# Reshaping an antibody Fv against a Flavobacteriaceae helix-turn-helix protein

The surface this antibody Fv covers is a patch of helices and adjoining loops on a helix-turn-helix protein from Flavobacteriaceae. Acidic and basic side chains crowd the patch, interspersed with amides and a few hydrophobic groups.

Target sequence: MLTKSEENKILTELGKRVRELREQKNVTQYNLATDAEISKNQVGRLERGEYKVSIITLVKLGKALDVDFREFFKYL

Starting Fv: VH: QVQLVQSGAEVKKPGASVKVSCKAFGYSITDHTTHWVRQAPGQGLEWVGWIFRNRGRTRYAQKFQGRVTMTRDTSISTAYMELSRLRSDDTAVYYCARERPSSLNILDSWGQGTMVTVSS VL: DIQMTQSPSSVSASVGDRVTIACQASQYIFDNLNWYQQRPGKAPQLLIYAATNLESGVPSRFSGSGSGTDFTLTINSLQPEDFATYYCQQGRLNPVTFGGGTKLEIK

This is the structural model for those sequences.
């Protein structure tokens, strides 16, 4: 059973990884949101671990950042 | 066949600028981030920067910030690096290299290099 | 910036020998380590990516190992065409950085 604490840790680590990859590609949250077809607020919440992101959204983020979306999980 | 073909050797005086071209064959430059890497004679490899596949965003190594501009012309599948205010220690072979798509800085194909000589 | 330290800076070896080249990152880079071969007068060529994966067309006598901060390139049974300079490169963070190179020479 996944606890709330475990869930929050997963989302936090995922968000840190998304932010790292975005910053590496020199992409603003606004640019990422535009390219991934989600709102800037959703990108911000995702990076802070405050958003239960769908797999499809992660694929869109990966395409926008030119990374395989599995990179978001590679070090979890 | 993937190939990057660079412009020919350049000889410049200190204070001048140089613009090196890198024409891509067998792929579209909008599908790959293009990196520029230089190698001074007898020395190792030094990263200059990249131009990102999406929208042509750029990132430059700090030491080149303010002196380098990376651009591209997607209609002719060509990337460019311009380095200004040249100094003798800018003498090097300048390589373009493409980044493997969906990767992190994996440079899977390289141009033949362009020698830039800066002599006083 | 992540500094990449290669050792040795040069090595002399004979055809048929086994050679090991070390590369150390100043920060944790997971498996984001690539190896390049540069023959004299030529551009670098990708040899190994993500620490352990052979690029297409690279002979199986080449292998990569390691993760985190300590990485190794191994060449088994050296061939004449393997005498070149080898560079490691981290891909985790900008600026992209290379090791200082290891020149492999004929003994």
């Amino acid at each position: 059973m996944l606890t709330k604490s475990e869930e929050n840790k997963i989302l936090t680590e995922l968000g840190k990884r998304v932010r790292e990859l975005r910053e590496q590609k020199n992409v603003t949250q606004y640019n990422l949101a535009t390219d991934a077809e989600i709102s800037k607020n959703q990108v911000g919440r995702l990076e802070r671990g405050e958003y239960k992101v769908s797999i499809i959204t992660l694929v869109k983020l990966g395409k926008a950042l030119d990374v395989d979306f599995r990179e978001f999980f590679k070090y979890l | 066949q993937v190939q990057l073909v660079q412009s020919g050797a350049e000889v410049k005086k200190p204070g001048a600028s140089v613009k090196v071209s890198c024409k891509a064959f067998g792929y579209s430059i909008t599908d790959h981030t293009t990196h520029w890497v230089r190698q001074a004679p007898g020395q190792g490899l030094e990263w200059v920067g990249w131009i990102f596949r999406n929208r042509g965003r750029t990132r430059y190594a700090q030491k080149f910030q303010g002196r380098v501009t990376m651009t591209r012309d997607t209609s002719i599948s060509t990337a460019y690096m311009e380095l200004s205010r040249l100094r003798s220690d800018d003498t090097a072979v300048y390589y373009c290299a493409r980044e493997r798509p969906s990767s992190l800085n994996i440079l899977d194909s390289w141009g033949q290099g362009t020698m830039v000589t800066v002599s006083s | 910036d992540i500094q990449m330290t290669q050792s040795p800076s040069s090595v002399s070896a004979s055809v048929g020998d086994r050679v090991t080249i070390a590369c150390q990152a100043s920060q944790y880079i997971f498996d984001n380590l690539n190896w390049y071969q540069q023959r004299p007068g030529k551009a670098p060529q990708l040899l190994i990516y993500a620490a352990t994966n052979l690029e297409s067309g690279v002979p199986s006598r080449f292998s990569g190992s390691g993760s985190g901060t300590d990485f190794t390139l191994t060449i088994n049974s050296l061939q004449p065409e393997d005498f070149a300079t080898y560079y490691c490169q981290q891909g985790r963070l900008n600026p992209v950085t290379f090791g200082g190179g290891t020149k492999l020479e004929i003994k």

All structures and binding effects here are computed, not measured, and may be mistaken. Numbering is sequential along each chain. Binder residues carry VH or VL, and residues without a chain label belong to the target. Each round starts from the parent, the best design so far.

## Round 1: VH S102Y

With VH S102Y, the Fv is predicted to bind more tightly. The serine, in CDR-H3, touches V67 and hydrogen-bonds through its backbone to D66 and D68. Tyrosine keeps all of this and also lies against K63 and D66, while VH R57 gains a hydrogen bond to the N26 backbone. The extra surface covered by the ring plausibly helps, and this variant becomes the parent.

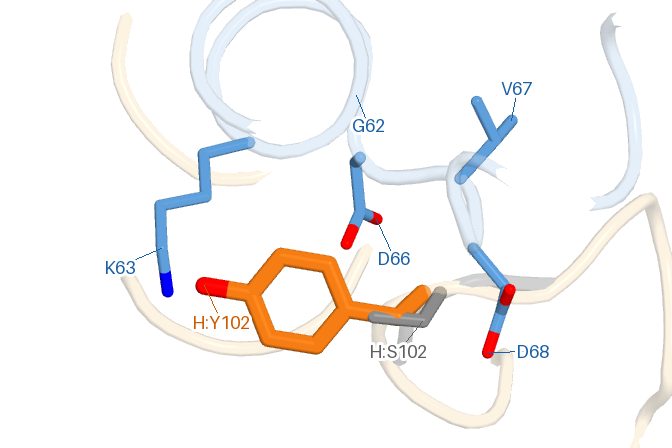
VH S102Y beside K63, D66, V67 and D68, with the old side chain gray, the new one orange and target residues blue. Throughout, dashed lines are the polar contacts of just the one model drawn; the text follows the consensus of the predictions, so the two can differ.

## Round 2: VH S28T + VH P101K + VH Y102R + VL N32D

Computed binding goes down with these substitutions together. VH R102 keeps the backbone bonds but loses the tyrosine's packing against K63 and D66. VL D32 replaces glancing contacts with a salt bridge to K74 and a hydrogen bond to Y75. Before and after, VH 28 has no stable contact and VH 101 only grazes D66. The lost packing may matter, but no single substitution can be blamed. The parent stays.

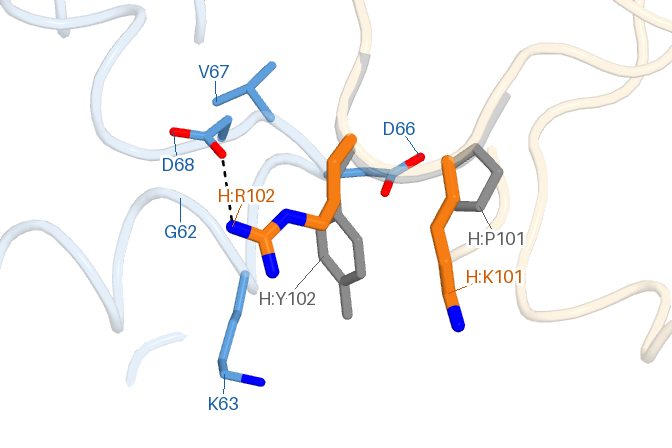
VH Y102R + VH P101K near K63, D66, V67 and D68.

## Round 3: VH L104F

VH L104F is predicted to bind far worse. The leucine, in CDR-H3, makes a hydrophobic contact with L21 on a target helix. With phenylalanine the complex cannot be placed reliably, so its contacts are unknown. A rigid ring may be too bulky for the space, and leucine is kept.

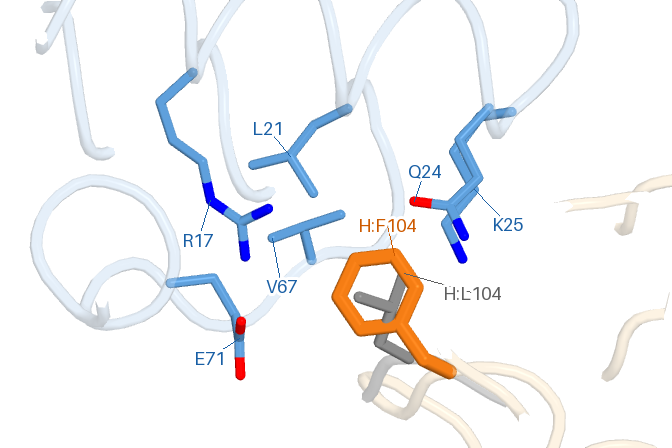
VH L104F among R17, L21, K25, V67 and E71.

## Round 4: VL L93K

The VL L93K variant is predicted to bind more weakly. In CDR-L3, leucine rests against E20 and Q24. Lysine might seem a natural partner for E20, yet it makes no lasting target contact. It probably gives up packing without earning a salt bridge, and the parent is unchanged.

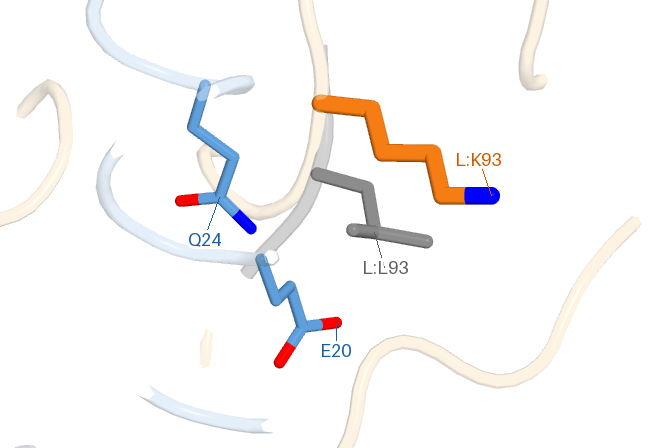
VL L93K next to E20 and Q24.

## Round 5: VL N32E

With VL N32E, computed binding goes down. The parent's asparagine, in CDR-L1, only brushes R17, E71 and K74. Glutamate reaches Y75 with a hydrogen bond but brings its negative charge close to E71. Repulsion may outweigh the new bond, and VL F30 and VL R92 also lose contacts with K74 and Y75, respectively. Asparagine stays.

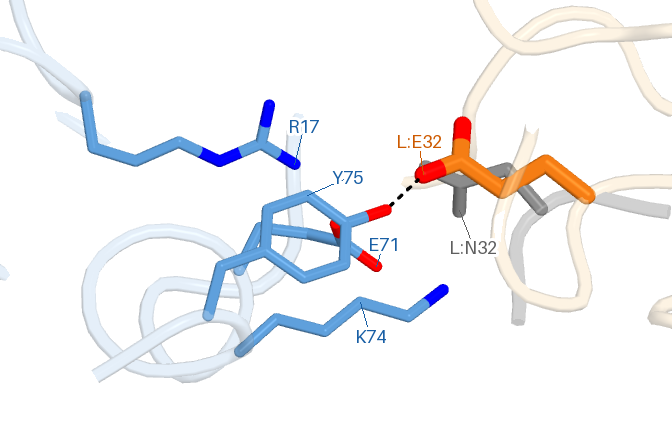
VL N32E with R17, E71, K74 and Y75.

## Round 6: VH R53E

Computed binding falls sharply with VH R53E. This CDR-H2 arginine lies against D66 and forms a salt bridge with it. The glutamate variant has no dependable binding geometry, but the chemistry suggests a cause: an attractive pair is replaced by two acids. The substitution is dropped.

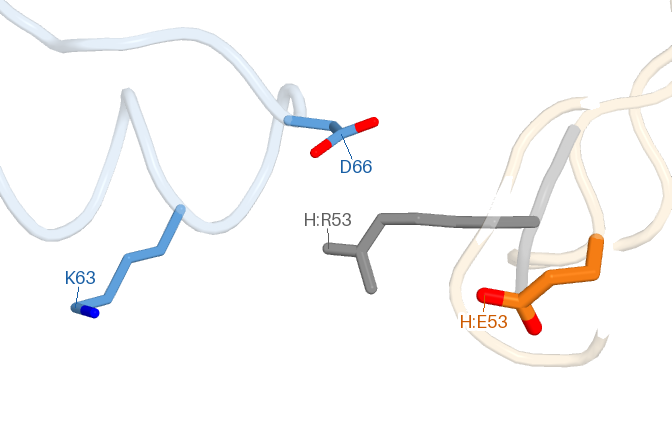
VH R53E, overlaid on the parent's pose, near K63 and D66.

## Round 7: VH R53S

VH R53S is also predicted to bind far more weakly, again with no trustworthy arrangement of the complex. Serine is neutral and short, so it removes the salt bridge to D66 without adding repulsion. Together the two variants suggest that losing the arginine's charge and reach is damaging in itself. The parent keeps it.

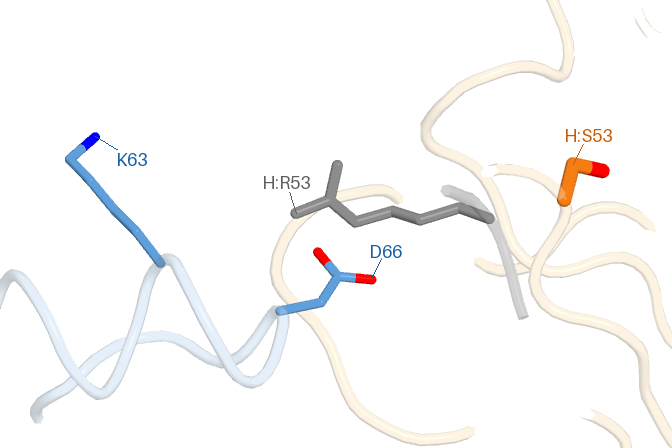
VH R53S, overlaid on the parent's pose, near K63 and D66.

## Round 8: VH W50L

An Fv carrying VH W50L is predicted to bind much worse. The CDR-H2 tryptophan lies against K25, offering a broad face to the lysine's long side chain. The leucine variant cannot be positioned with confidence, so contacts do not settle why it fares so poorly. Tryptophan remains in the parent.

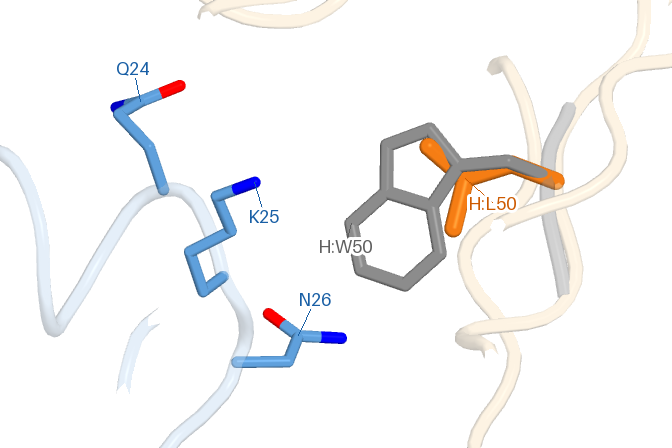
VH W50L, overlaid on the parent's pose, beside Q24, K25 and N26.

## Round 9: VH L104I

VH L104I lowers computed binding. Isoleucine still meets L21 and also touches E71, but neighbouring VH S103 loses its main-chain hydrogen bond with D66. Branching close to the backbone may disturb the loop. Since phenylalanine also fares worse, shape seems to matter here beyond hydrophobicity, and leucine stays.

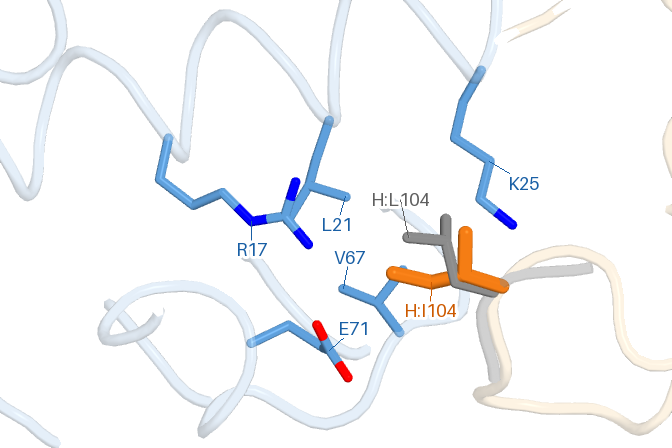
VH L104I among L21, K25, V67 and E71.

## Round 10: VH F52I

With VH F52I, the design is predicted to bind far more weakly. In the parent, this CDR-H2 ring sits against D66. The variant yields no reliable model of the interface, so it is only an inference that a branched aliphatic group cannot replace the flat ring. Phenylalanine is retained.

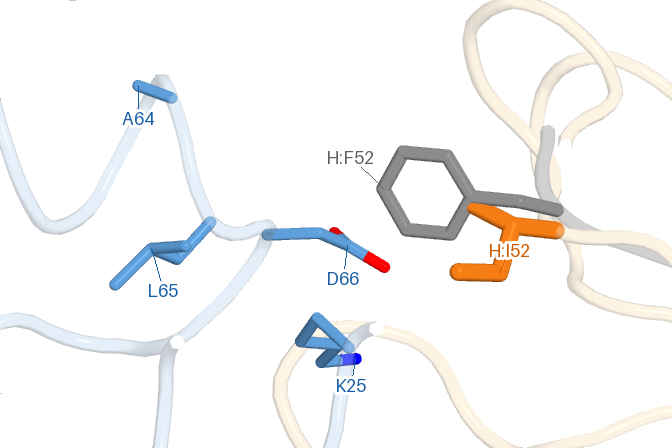
VH F52I near K25, A64, L65 and D66.

## Round 11: VH R55K

Computed binding goes up with VH R55K. Either side chain forms a salt bridge from CDR-H2 to D35. Nearby, VH R57 exchanges its hydrogen bond to the N26 backbone for contact with V27. These small shifts do not clearly explain the gain, but the lysine is carried forward alongside VH Y102.

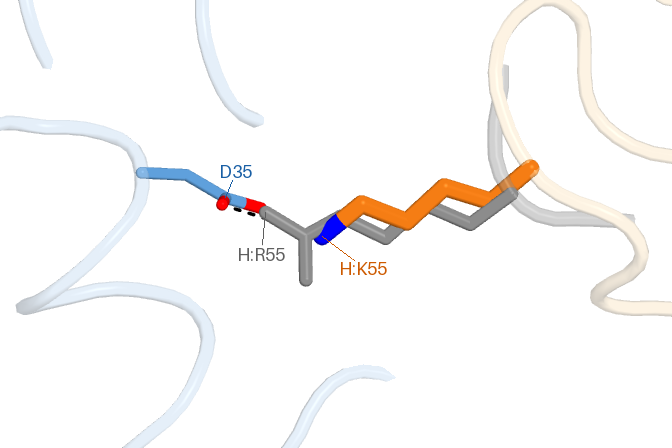
VH R55K opposite D35.

## Round 12: VH W50Q + VH K55R + VH P101K + VH Y102S

This combination is predicted to bind better. VH Q50 gives up the tryptophan's contact with K25, while VH F52 shifts from D66 to K25 and N26, and the VH S103 backbone gains a hydrogen bond to K25. VH R55 keeps the bridge to D35 and adds contact with N31. VH S102 loses the tyrosine's packing but holds the backbone bonds, and VH K101, like the proline, only skims D66.

Two substitutions are reversions, so the new parent differs from the start by VH W50Q + VH P101K. Reorganization around K25 may explain the gain, though no substitution is isolated. Tryptophan is evidently dispensable in this setting, so losing its ring cannot be the whole story of VH W50L.

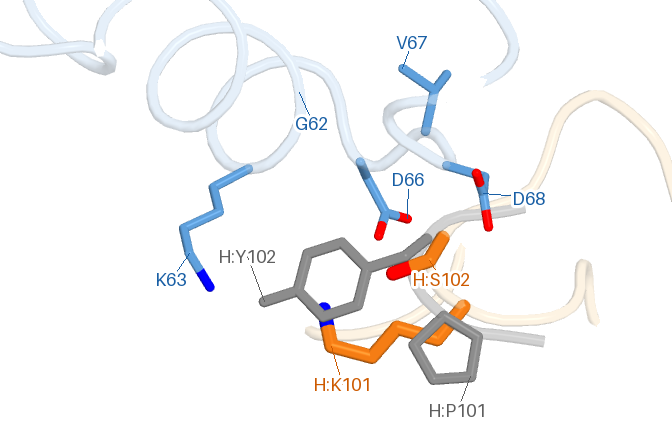
VH Y102S + VH P101K near K63, D66, V67 and D68.

## Round 13: VH S102A

VH S102A leaves computed binding about the same. Alanine makes the same backbone hydrogen bonds to D66 and D68 as serine, which suggests that the hydroxyl contributes little and the main chain does the work. The parent keeps serine.

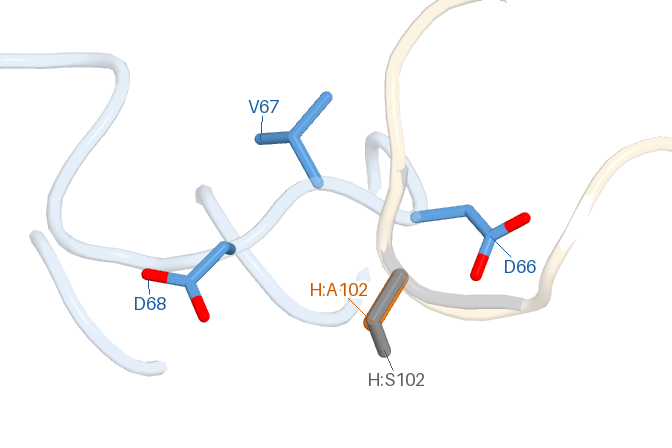
VH S102A alongside D66, V67 and D68.

## Round 14: VH R57T

The VH R57T variant is predicted to bind more tightly. The CDR-H2 arginine merely leans on N26, whereas threonine hydrogen-bonds to it, and VH R59 gains a hydrogen bond to N26 as well. A short polar side chain appears to suit this loop amide better than a long charged one. Threonine joins the parent.

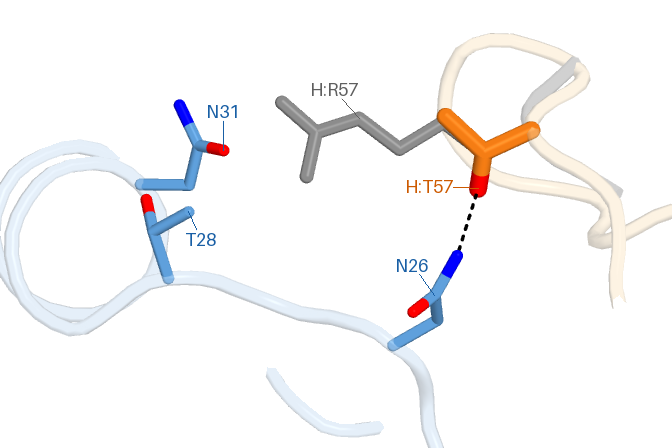
VH R57T with N26, T28 and N31.

## Round 15: VH F52R

Computed binding drops steeply with VH F52R. Phenylalanine covers K25 and N26, while arginine touches K25 and V27 and hydrogen-bonds to the K25 backbone. Despite the new contacts, VH R59 loses its bonds to N26 and the Q24 backbone. As with isoleucine, the likely problem is the missing aromatic face, here perhaps compounded by positive charge beside a lysine. The parent stands.

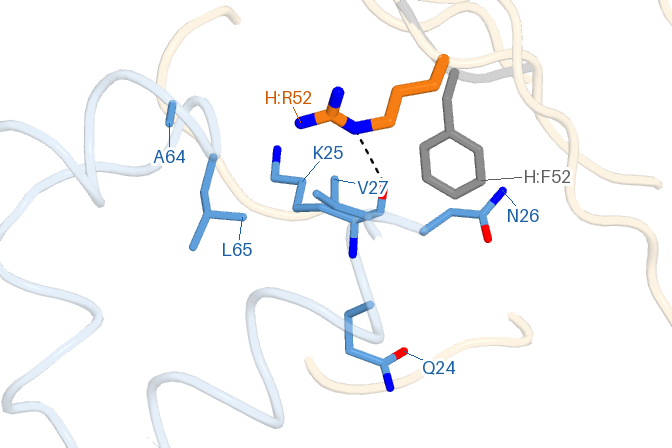
VH F52R among Q24, K25, N26 and V27.

## Round 16: VH R59H

VH R59H is predicted to bind worse. From CDR-H2, arginine hydrogen-bonds to N26 and to the backbone of E23 and Q24. Histidine rests against Q24 and keeps only the bond to that residue. The VH T57 bond to N26 and the VH E99 salt bridge to K25 also disappear. Histidine probably lacks the reach to span this network, so arginine stays.

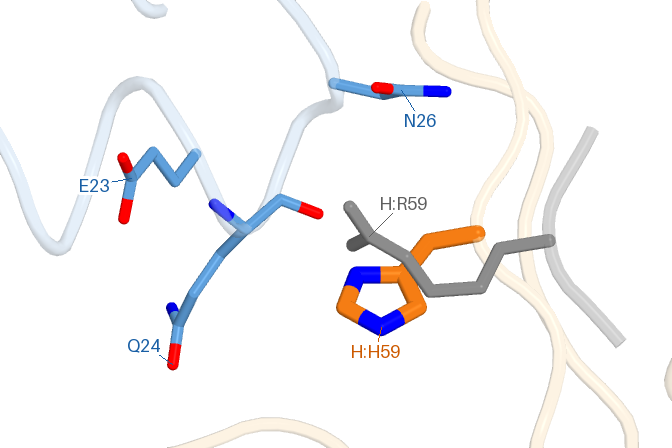
VH R59H beside E23, Q24 and N26.

## Round 17: VL N94L

Predicted binding is essentially unchanged by VL N94L. The CDR-L3 asparagine hydrogen-bonds to Q24 through both backbone and side chain, whereas leucine simply nestles against it. VH Q50 picks up a bond to the Q24 backbone as VH R59 loses its own, and VH T57 lets go of N26. Gains and losses may cancel, and the substitution is not carried forward.

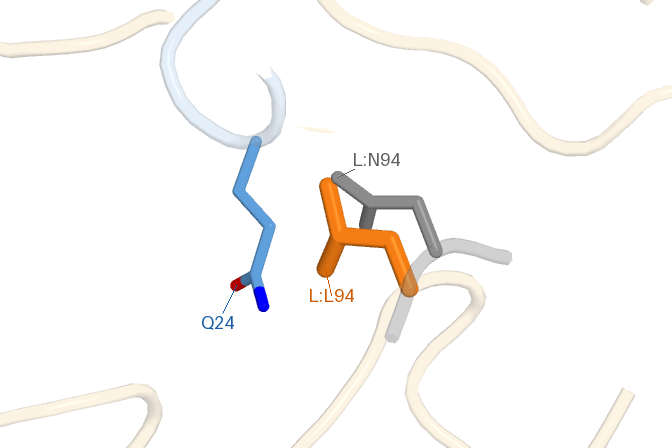
VL N94L next to Q24.

## The resulting design: VH W50Q + VH R57T + VH P101K

The best design is the parent from round 14, which is predicted to bind far more tightly than the starting Fv and has a confidently modelled interface. Its VL is unchanged.

Final Fv: VH: QVQLVQSGAEVKKPGASVKVSCKAFGYSITDHTTHWVRQAPGQGLEWVGQIFRNRGTTRYAQKFQGRVTMTRDTSISTAYMELSRLRSDDTAVYYCARERKSSLNILDSWGQGTMVTVSS VL: DIQMTQSPSSVSASVGDRVTIACQASQYIFDNLNWYQQRPGKAPQLLIYAATNLESGVPSRFSGSGSGTDFTLTINSLQPEDFATYYCQQGRLNPVTFGGGTKLEIK

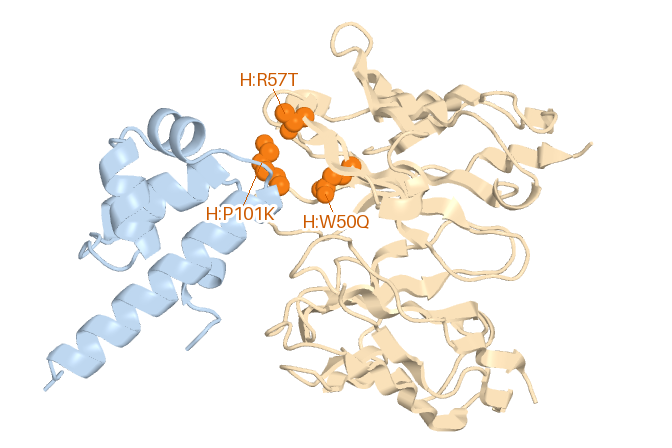
The whole final complex, with the target pale blue, the binder pale orange and the side chains of VH W50Q + VH R57T + VH P101K as orange spheres.

## What this target wants from a binder

The predictions favor a binder that grips two stretches of the target, E23 to N26 and D66 to D68. The first suits an aromatic ring at VH 52, a short hydrogen-bonding residue at VH 57 and a long arginine at VH 59, with VH E99 pairing with K25. The second suits arginine at VH 53 and an undisturbed backbone at VH 102 and VH 103, with serine or alanine serving about equally at VH 102.

Around these, the models favor a positive side chain at VH 55 for D35 and leucine at VL 93 against E20 and Q24. Leucine is also preferred at VH 104, although its L21 contact is not a steady feature of the final model. VL 94 accepts either asparagine or leucine. Salt bridges from VL D31 to K74 and VL R92 to E20 are present but untested, and VH Q50 and VH K101 are supported only as a pair.

The predictions argue against removing the arginine that meets D66, replacing the VH 52 ring, putting leucine at VH 50, shortening VH 59, adding bulk or branching near the backbone at VH 104, and placing an acid beside E71. An added hydrogen bond is no assurance of better computed binding when the contacts around it are lost.